Mutations in a minibinder against a Pantoea MarR regulator

The target is a MarR family transcriptional regulator from Pantoea.

Target sequence: MCDLSEPAATLRMLVGKLGRRLRESAPPDDLSWSQVAVLGYLVRDGAMTVTELAAAESVRSQSMGATVATLLDAGMVTGEPDPHDGRKTRYRPTEACLAVIASSRARRDDWLIGAFETQLNAVERQQLIDAIPLLQRLTEHKS

Starting minibinder: GDDEELERLIKELKKLIPLIRAAIDNGDDDLFLELFRQFRVAYRKFKKLNKGKYPELAKMFKEAGNEFKDYAYDIIS

Here is the predicted structure of the unmutated complex.
């Protein structure tokens, strides 16, 4: 077995760098951690009030109200009267928000396709394509 | 004191990072979401107390949090 130390260290570094570049290519960088958390609650758990969101996030209602307001202003959420207490507003993602979420994966793939086309020639692209199953096998390694 | 609490938060954040990554690797999205919530709670307290004392730790935690934010976004897409 040849010495694998340098290739292994290089691969670890490059996997990290490539992951970072992929994430940078998708515009969820405009969303804060709190905004993504709110969208996550609403998509997975259904429509929620500011009070429910604040409890879920362990923040004060005033802080969560500000986060929801930025999402409202950005067109990412919409509010309806709560059927059990019409004085409260239940928020849900807009259709535009759901469309942006659905397209995010496609944008990251588009970046990578562009990198293949601009950085590699046809032989190099095929070499990398052939390596994909090998990388998959590495991820199946048990500790 | 504030220094002891800051040290506790640093230890907590450092402990959470590998646990969150393990949850990602295992596809345990419920565990991921709960641990990332704990990370955000601890990180907010850390920022309040750190006030520039440990800039490399702040960078490390912010970078980890951004990684977790991106995974959280992928879960809902």
């Amino acid at each position: 077995m040849c010495d694998l130390s340098e290739p292994a260290a290089t691969l670890r570094m490059l996997v990290g760098k490539l992951g970072r570049r992929l994430r940078e290519s998708a515009p969820p960088d405009d969303l804060s951690w709190s905004q993504v958390a709110v969208l996550g609650y609403l998509v997975r758990d259904g429509a929620m009030t500011v009070t429910e969101l604040a409890a879920a996030e362990s923040v004060r209602s005033q802080s969560m109200g500000a986060t929801v307001a930025t999402l409202l202003d950005a067109g990412m959420v919409t509010g309806e009267p709560d059927p059990h207490d019409g004085r409260k507003t239940r928020y849900r993602p807009t259709e535009a928000c759901l469309a942006v979420i659905a397209s995010s994966r496609a944008r990251r793939d588009d970046w990578l396709i562009g990198a293949f086309e601009t950085q590699l020639n046809a032989v190099e692209r095929q070499q990398l394509i052939d390596a994909i199953p090998l990388l998959q096998r590495l991820t199946e390694h048990k500790s | 004191g504030d220094d002891e609490e800051l040290e506790r938060l640093i230890k907590e954040l450092k402990k959470l990072i590998p646990l969150i990554r393990a949850a990602i690797d295992n596809g345990d999205d419920d565990l991921f979401l709960e641990l990332f919530r704990q990370f955000r709670v601890a990180y907010r307290k850390f920022k309040k107390l750190n006030k520039g004392k440990y800039p490399e730790l702040a960078k490390m935690f912010k970078e980890a949090g951004n990684e977790f934010k991106d995974y959280a976004y992928d879960i809902i897409s």

All structures and effects on binding described here are computed predictions, not measurements.

1. The likely effect of changing arginine 44 to lysine, in the binder's second helix, is that binding gets weaker. The arginine forms a salt bridge with target Glu57 and a hydrogen bond to its backbone, whereas lysine finds no steady partner. Charge alone seems insufficient here, perhaps because lysine lacks arginine's reach and broad hydrogen-bonding head. The starting design remains the template, the best design so far, on which each new mutation is made.

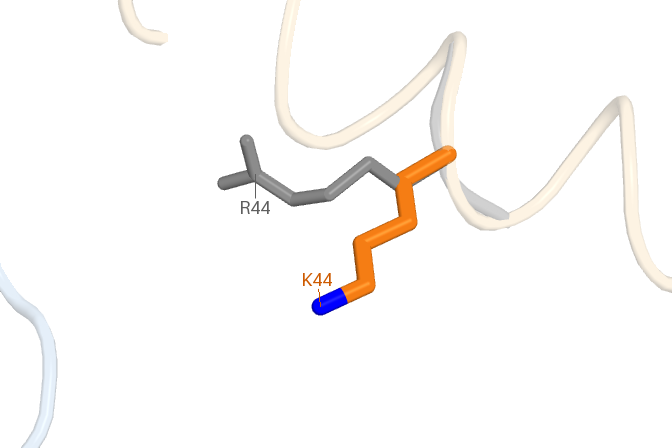
Arginine 44 to lysine, with no target residue near enough to draw; close-ups show the old side chain in gray, the new in orange and target residues in blue. Here and below, any dashes link polar atoms that lie close in one sampled model; the description keeps to bonds found in a majority of the models.

2. In the arginine 37 to methionine variant, predicted recognition of the target is poorer than in the template. This second-helix arginine donates a hydrogen bond to target Ser58, while methionine only grazes Tyr41, Ala56 and Glu57. A nonpolar side chain probably has little to offer this polar patch, and arginine stays.

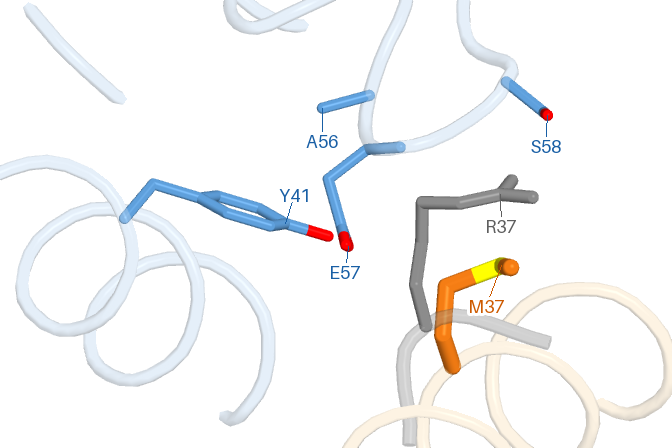
Arginine 37 to methionine, with target Tyr41, Ala56, Glu57 and Ser58.

3. Predicted affinity for the glutamate 67 to threonine variant stays about the same. Neither side chain at this third-helix position holds a steady contact with the target, which may explain the indifference. Binder Asp70 stops packing against target Arg23 at no evident cost. The template is unchanged.

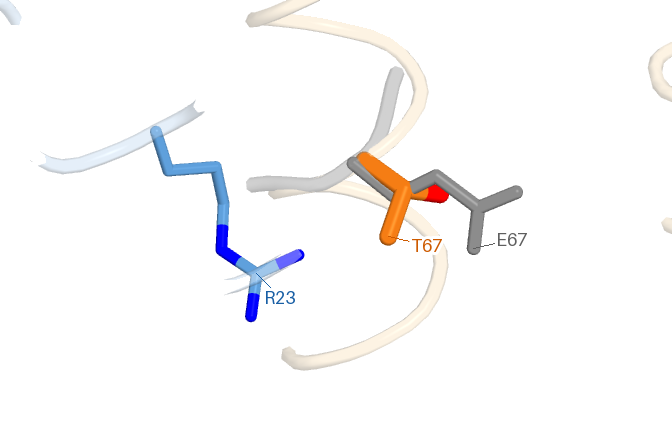
Glutamate 67 to threonine, with target Arg23.

4. Modelled affinity following the mutation of lysine 69 to tryptophan, with the template as reference, decreases sharply. From the third helix, lysine lies against target Trp33 and Val36 and hydrogen-bonds to the backbone of Leu31. Tryptophan keeps the packing but loses the bond, and binder Tyr73 also loses contact with Leu31. The site appears to need a slender chain with a polar tip, so lysine is retained.

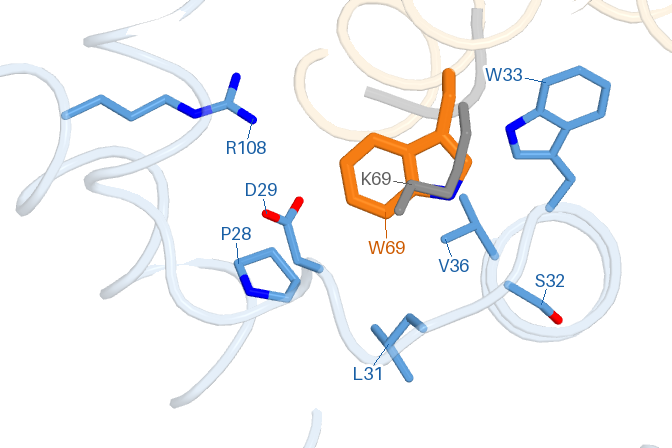
Lysine 69 to tryptophan, with target residues including Pro28, Leu31, Trp33 and Val36.

5. Changing tyrosine 73 to tryptophan in the binder's third helix is expected to raise affinity for the target. Tyrosine sits in a largely nonpolar pocket formed by target Pro28, Leu31, Val36, Ile101 and Ser104. Tryptophan preserves those contacts, reaches Val100 and adds a hydrogen bond to Ser104, suggesting that the larger ring fills the pocket better.

Elsewhere, binder Phe36 gains contact with target Trp33, and binder Tyr71 and Asp74 with target Arg23, although binder Arg44 gives up its bond to the Glu57 backbone. This variant becomes the template.

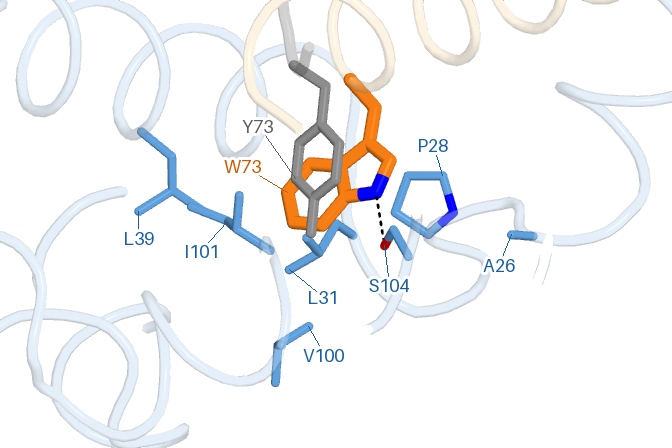
Tyrosine 73 to tryptophan, with target residues including Pro28, Leu31, Val100, Ile101 and Ser104.

6. The likely effect of valine 41 to arginine is that binding gets neither stronger nor weaker. Valine, in the second helix, just brushes target Glu57 and Ser58. Arginine brushes only Ser58 and forms no salt bridge with the nearby glutamate, so its charge apparently goes unused. Valine stays.

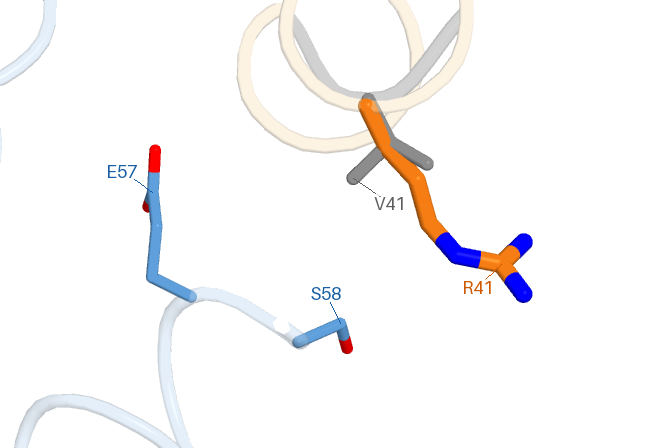
Valine 41 to arginine, with target Glu57 and Ser58.

7. In the arginine 40 to asparagine variant, computed recognition of the target is far poorer than in the template. This second-helix arginine both packs against target Trp33 and pairs with the charge of Glu57. Short, neutral asparagine scarcely reaches either. Losing both roles plausibly accounts for the size of the drop, and the mutation is discarded.

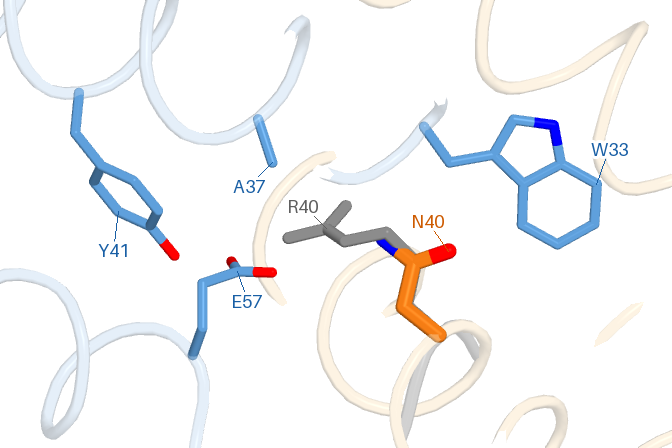
Arginine 40 to asparagine, with target Trp33, Ala37, Tyr41 and Glu57.

8. Predicted affinity for the arginine 40 to histidine variant goes down. The histidine ring rests against target Trp33 and Ser34 but makes no salt bridge to Glu57. The loss is milder than with asparagine, which suggests that packing recovers part of arginine's contribution while the charge pair supplies more. Arginine is kept.

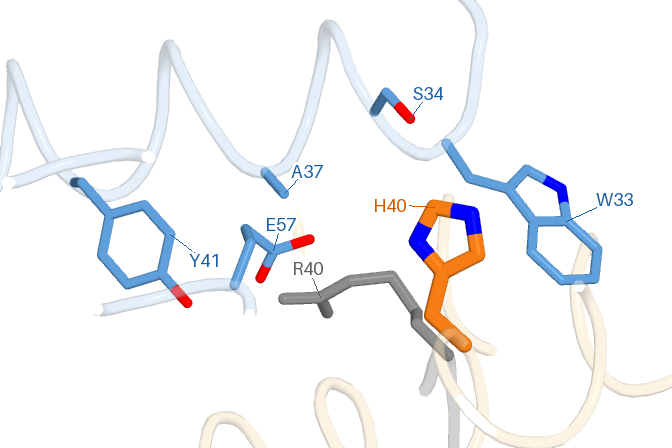
Arginine 40 to histidine, with target residues including Trp33, Ser34 and Glu57.

9. Modelled affinity following arginine 37 to lysine is maintained relative to the template. Like arginine, lysine lies along target Glu57 and hydrogen-bonds to Ser58, and it adds a bond to the Ala56 backbone. Set beside the methionine result, this suggests that a long, positively charged hydrogen-bond donor is what suits the site. With no clear gain, the template stands.

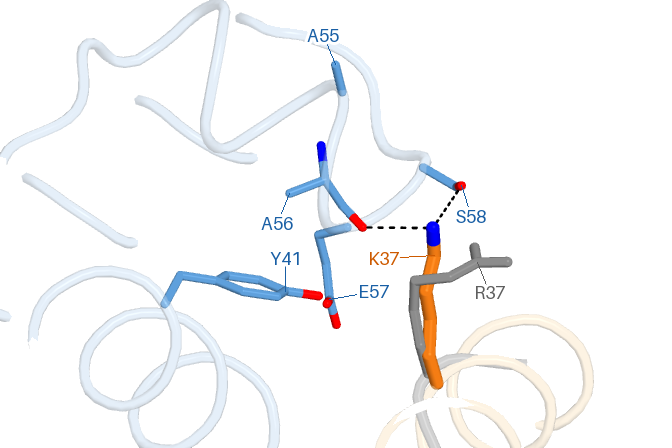
Arginine 37 to lysine, with target residues including Ala56, Glu57 and Ser58.

10. Changing phenylalanine 36 to leucine in the binder's second helix is expected to leave affinity essentially intact. The phenyl ring packs against target Trp33, while leucine makes no lasting contact. This ring is probably a minor contributor among the binder residues surrounding Trp33. The mutation is not carried forward.

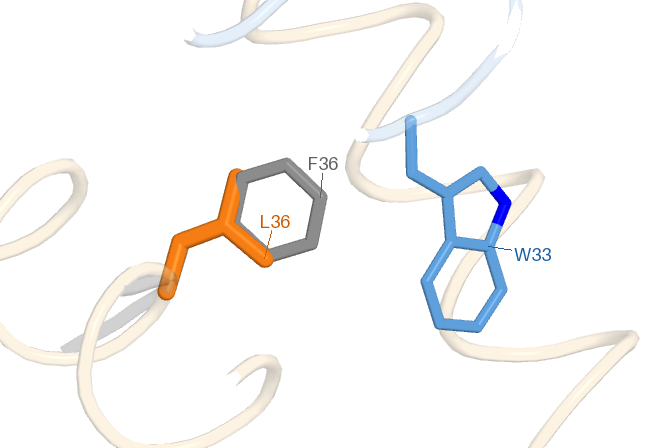
Phenylalanine 36 to leucine, with target Trp33.

11. The likely effect of lysine 62 to leucine, in the third helix, is that binding stays much as it is. Leucine turns a glancing contact with target Trp33 into real packing. Although a nonpolar side chain suits an indole ring, the added contact seems too peripheral to matter, and lysine remains.

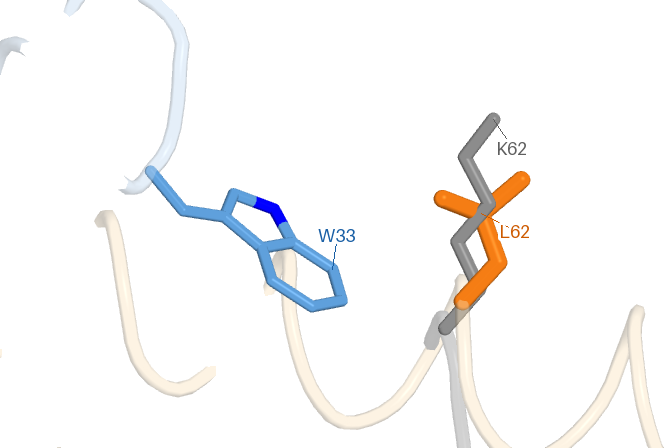
Lysine 62 to leucine, with target Trp33.

12. In the asparagine 66 to serine variant, predicted recognition is about equal to that of the template. Asparagine, in the third helix, hydrogen-bonds to target Trp33, which the shorter serine hardly reaches. The bond may be worth little because water can take its place. The template keeps asparagine.

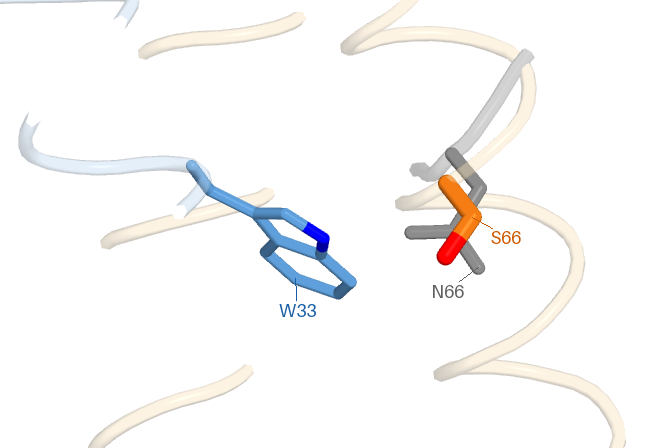
Asparagine 66 to serine, with target Trp33.

13. Predicted affinity for the aspartate 74 to tyrosine variant goes up. Near the end of the third helix, aspartate touches target Arg23 and forms a salt bridge with Arg108. Tyrosine gives up the bridge and packs against both arginines, while the backbone of binder Ser77 gains a hydrogen bond to Arg108.

Aromatic rings pair well with arginine's flat, charged head and are cheaper to strip of water than a carboxylate, which may explain the gain. This variant, which also carries Trp73, becomes the template.

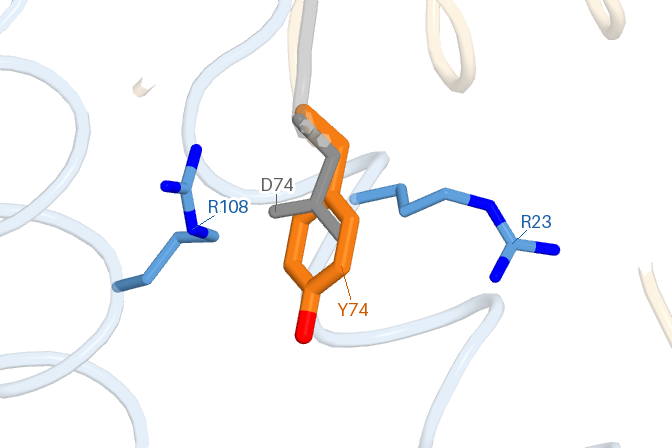
Aspartate 74 to tyrosine, with target Arg23 and Arg108.

14. Computed affinity following alanine 72 to glutamate is maintained relative to the template. Alanine, in the third helix, only skims target Val36. Glutamate packs against it and forms a salt bridge with the target's Arg44. These added contacts do not explain the flat result, though the cost of desolvating the charges could offset them. Alanine stays.

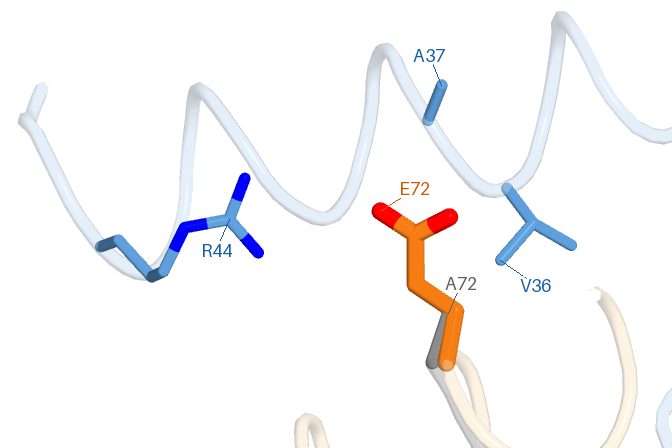
Alanine 72 to glutamate, with target Val36, Ala37 and Arg44.

15. Changing tryptophan 73 to leucine in the binder is expected to lower affinity for the target. Leucine makes only faint contact with target Asp29, Leu31, Val36 and Ile101, and the hydrogen bond to Ser104 disappears. Together with the tyrosine comparison, this implies that the pocket rewards a large ring and that nonpolar character is not enough. Tryptophan is retained.

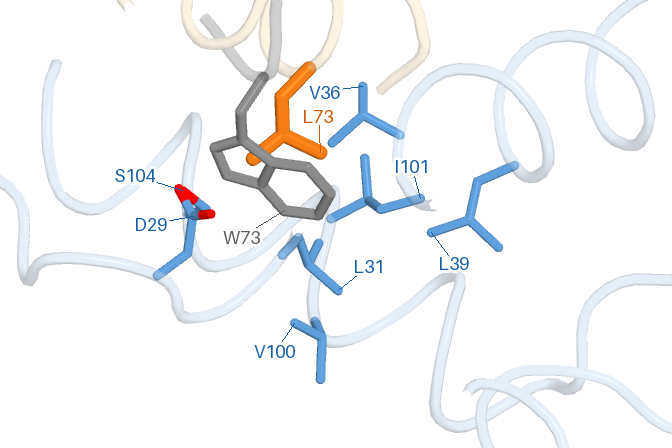
Tryptophan 73 to leucine, with target residues including Asp29, Leu31, Val36, Ile101 and Ser104.

16. The likely effect of lysine 62 to glutamate is that binding gets neither stronger nor weaker. Both side chains merely graze target Trp33. Positive, negative and nonpolar residues have all fared alike here, consistent with a position at the rim of the interface. The template is unchanged.

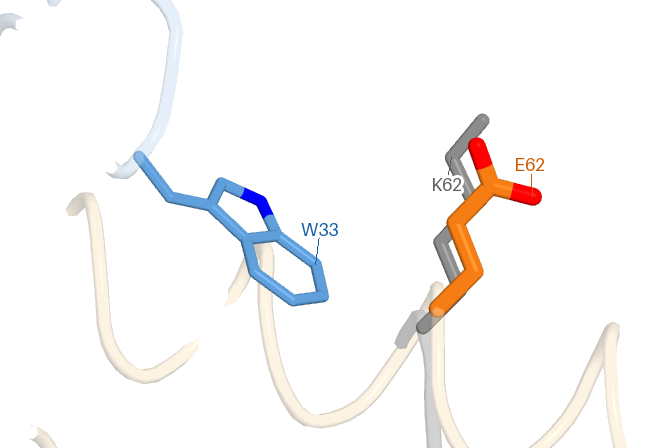
Lysine 62 to glutamate, with target Trp33.

17. In the tyrosine 43 to phenylalanine variant, modelled recognition of the target matches that of the template. Either ring packs against target Trp33 from the second helix, so the hydroxyl group appears dispensable. Tyrosine is left in place.

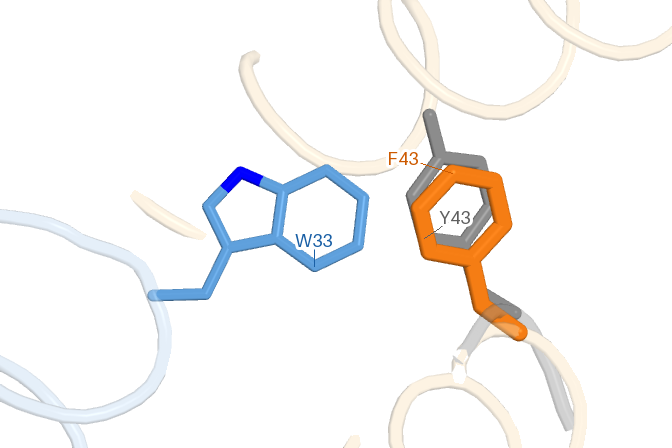
Tyrosine 43 to phenylalanine, with target Trp33.

18. Predicted affinity for the arginine 37 to lysine variant, now made on the template containing Tyr74, stays about the same. Lysine again preserves the contact with target Glu57 and the hydrogen bond to Ser58 while bonding to the Ala56 backbone. The two basic residues appear interchangeable in both backgrounds, and arginine remains.

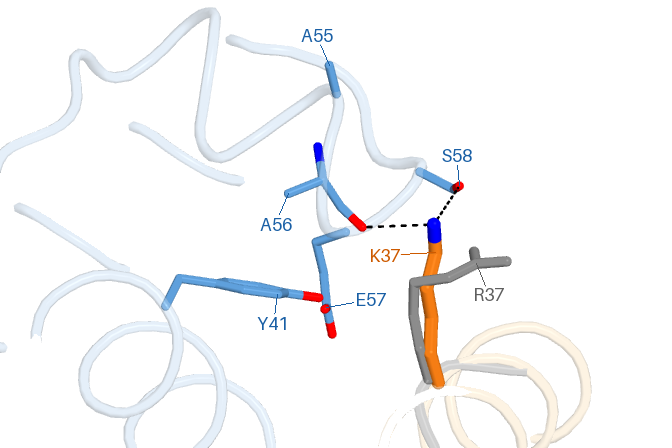
Arginine 37 to lysine on the Tyr74 template, with target residues including Ala56, Glu57 and Ser58.

The best design overall is variant 13, which combines tyrosine 73 to tryptophan with aspartate 74 to tyrosine. It is predicted to bind far better than the starting design, and its interface is modelled with confidence.

Final sequence: GDDEELERLIKELKKLIPLIRAAIDNGDDDLFLELFRQFRVAYRKFKKLNKGKYPELAKMFKEAGNEFKDYAWYIIS

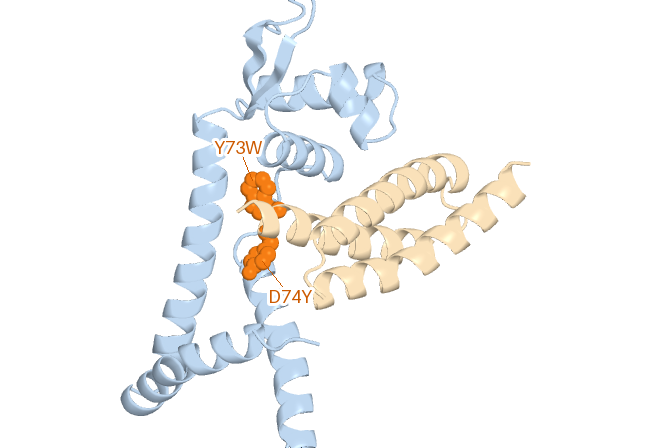
The final complex, with the target in pale blue, the binder in pale orange and the mutated side chains, Trp73 and Tyr74, as orange spheres.

Against this target, the predictions favor large aromatic residues near the end of the binder's third helix. Tryptophan at 73 fills the pocket between target Pro28, Leu31, Val36, Val100 and Ile101 and bonds to Ser104, while tyrosine at 74 lies against target Arg23 and Arg108. Nearby, binder Ile76 covers target Leu39, Gly40 and Val43, although it is never varied.

They also favor long, basic side chains on the binder: lysine at 69 to reach the target backbone at Leu31, arginine at 40 to join Trp33 with Glu57, and arginine or lysine at 37 for Ser58. Arginine is preferred to lysine at binder position 44 in the starting design, though it holds no steady target contact in the final model.

The changes to avoid are a bulky ring at 69, a short or neutral residue at 40, a nonpolar one at 37 and a smaller one at 73. Binder positions 36, 41, 43, 62, 66, 67 and 72 tolerate the substitutions tried, and the extra packing at 62 and salt bridge at 72 bring no predicted benefit.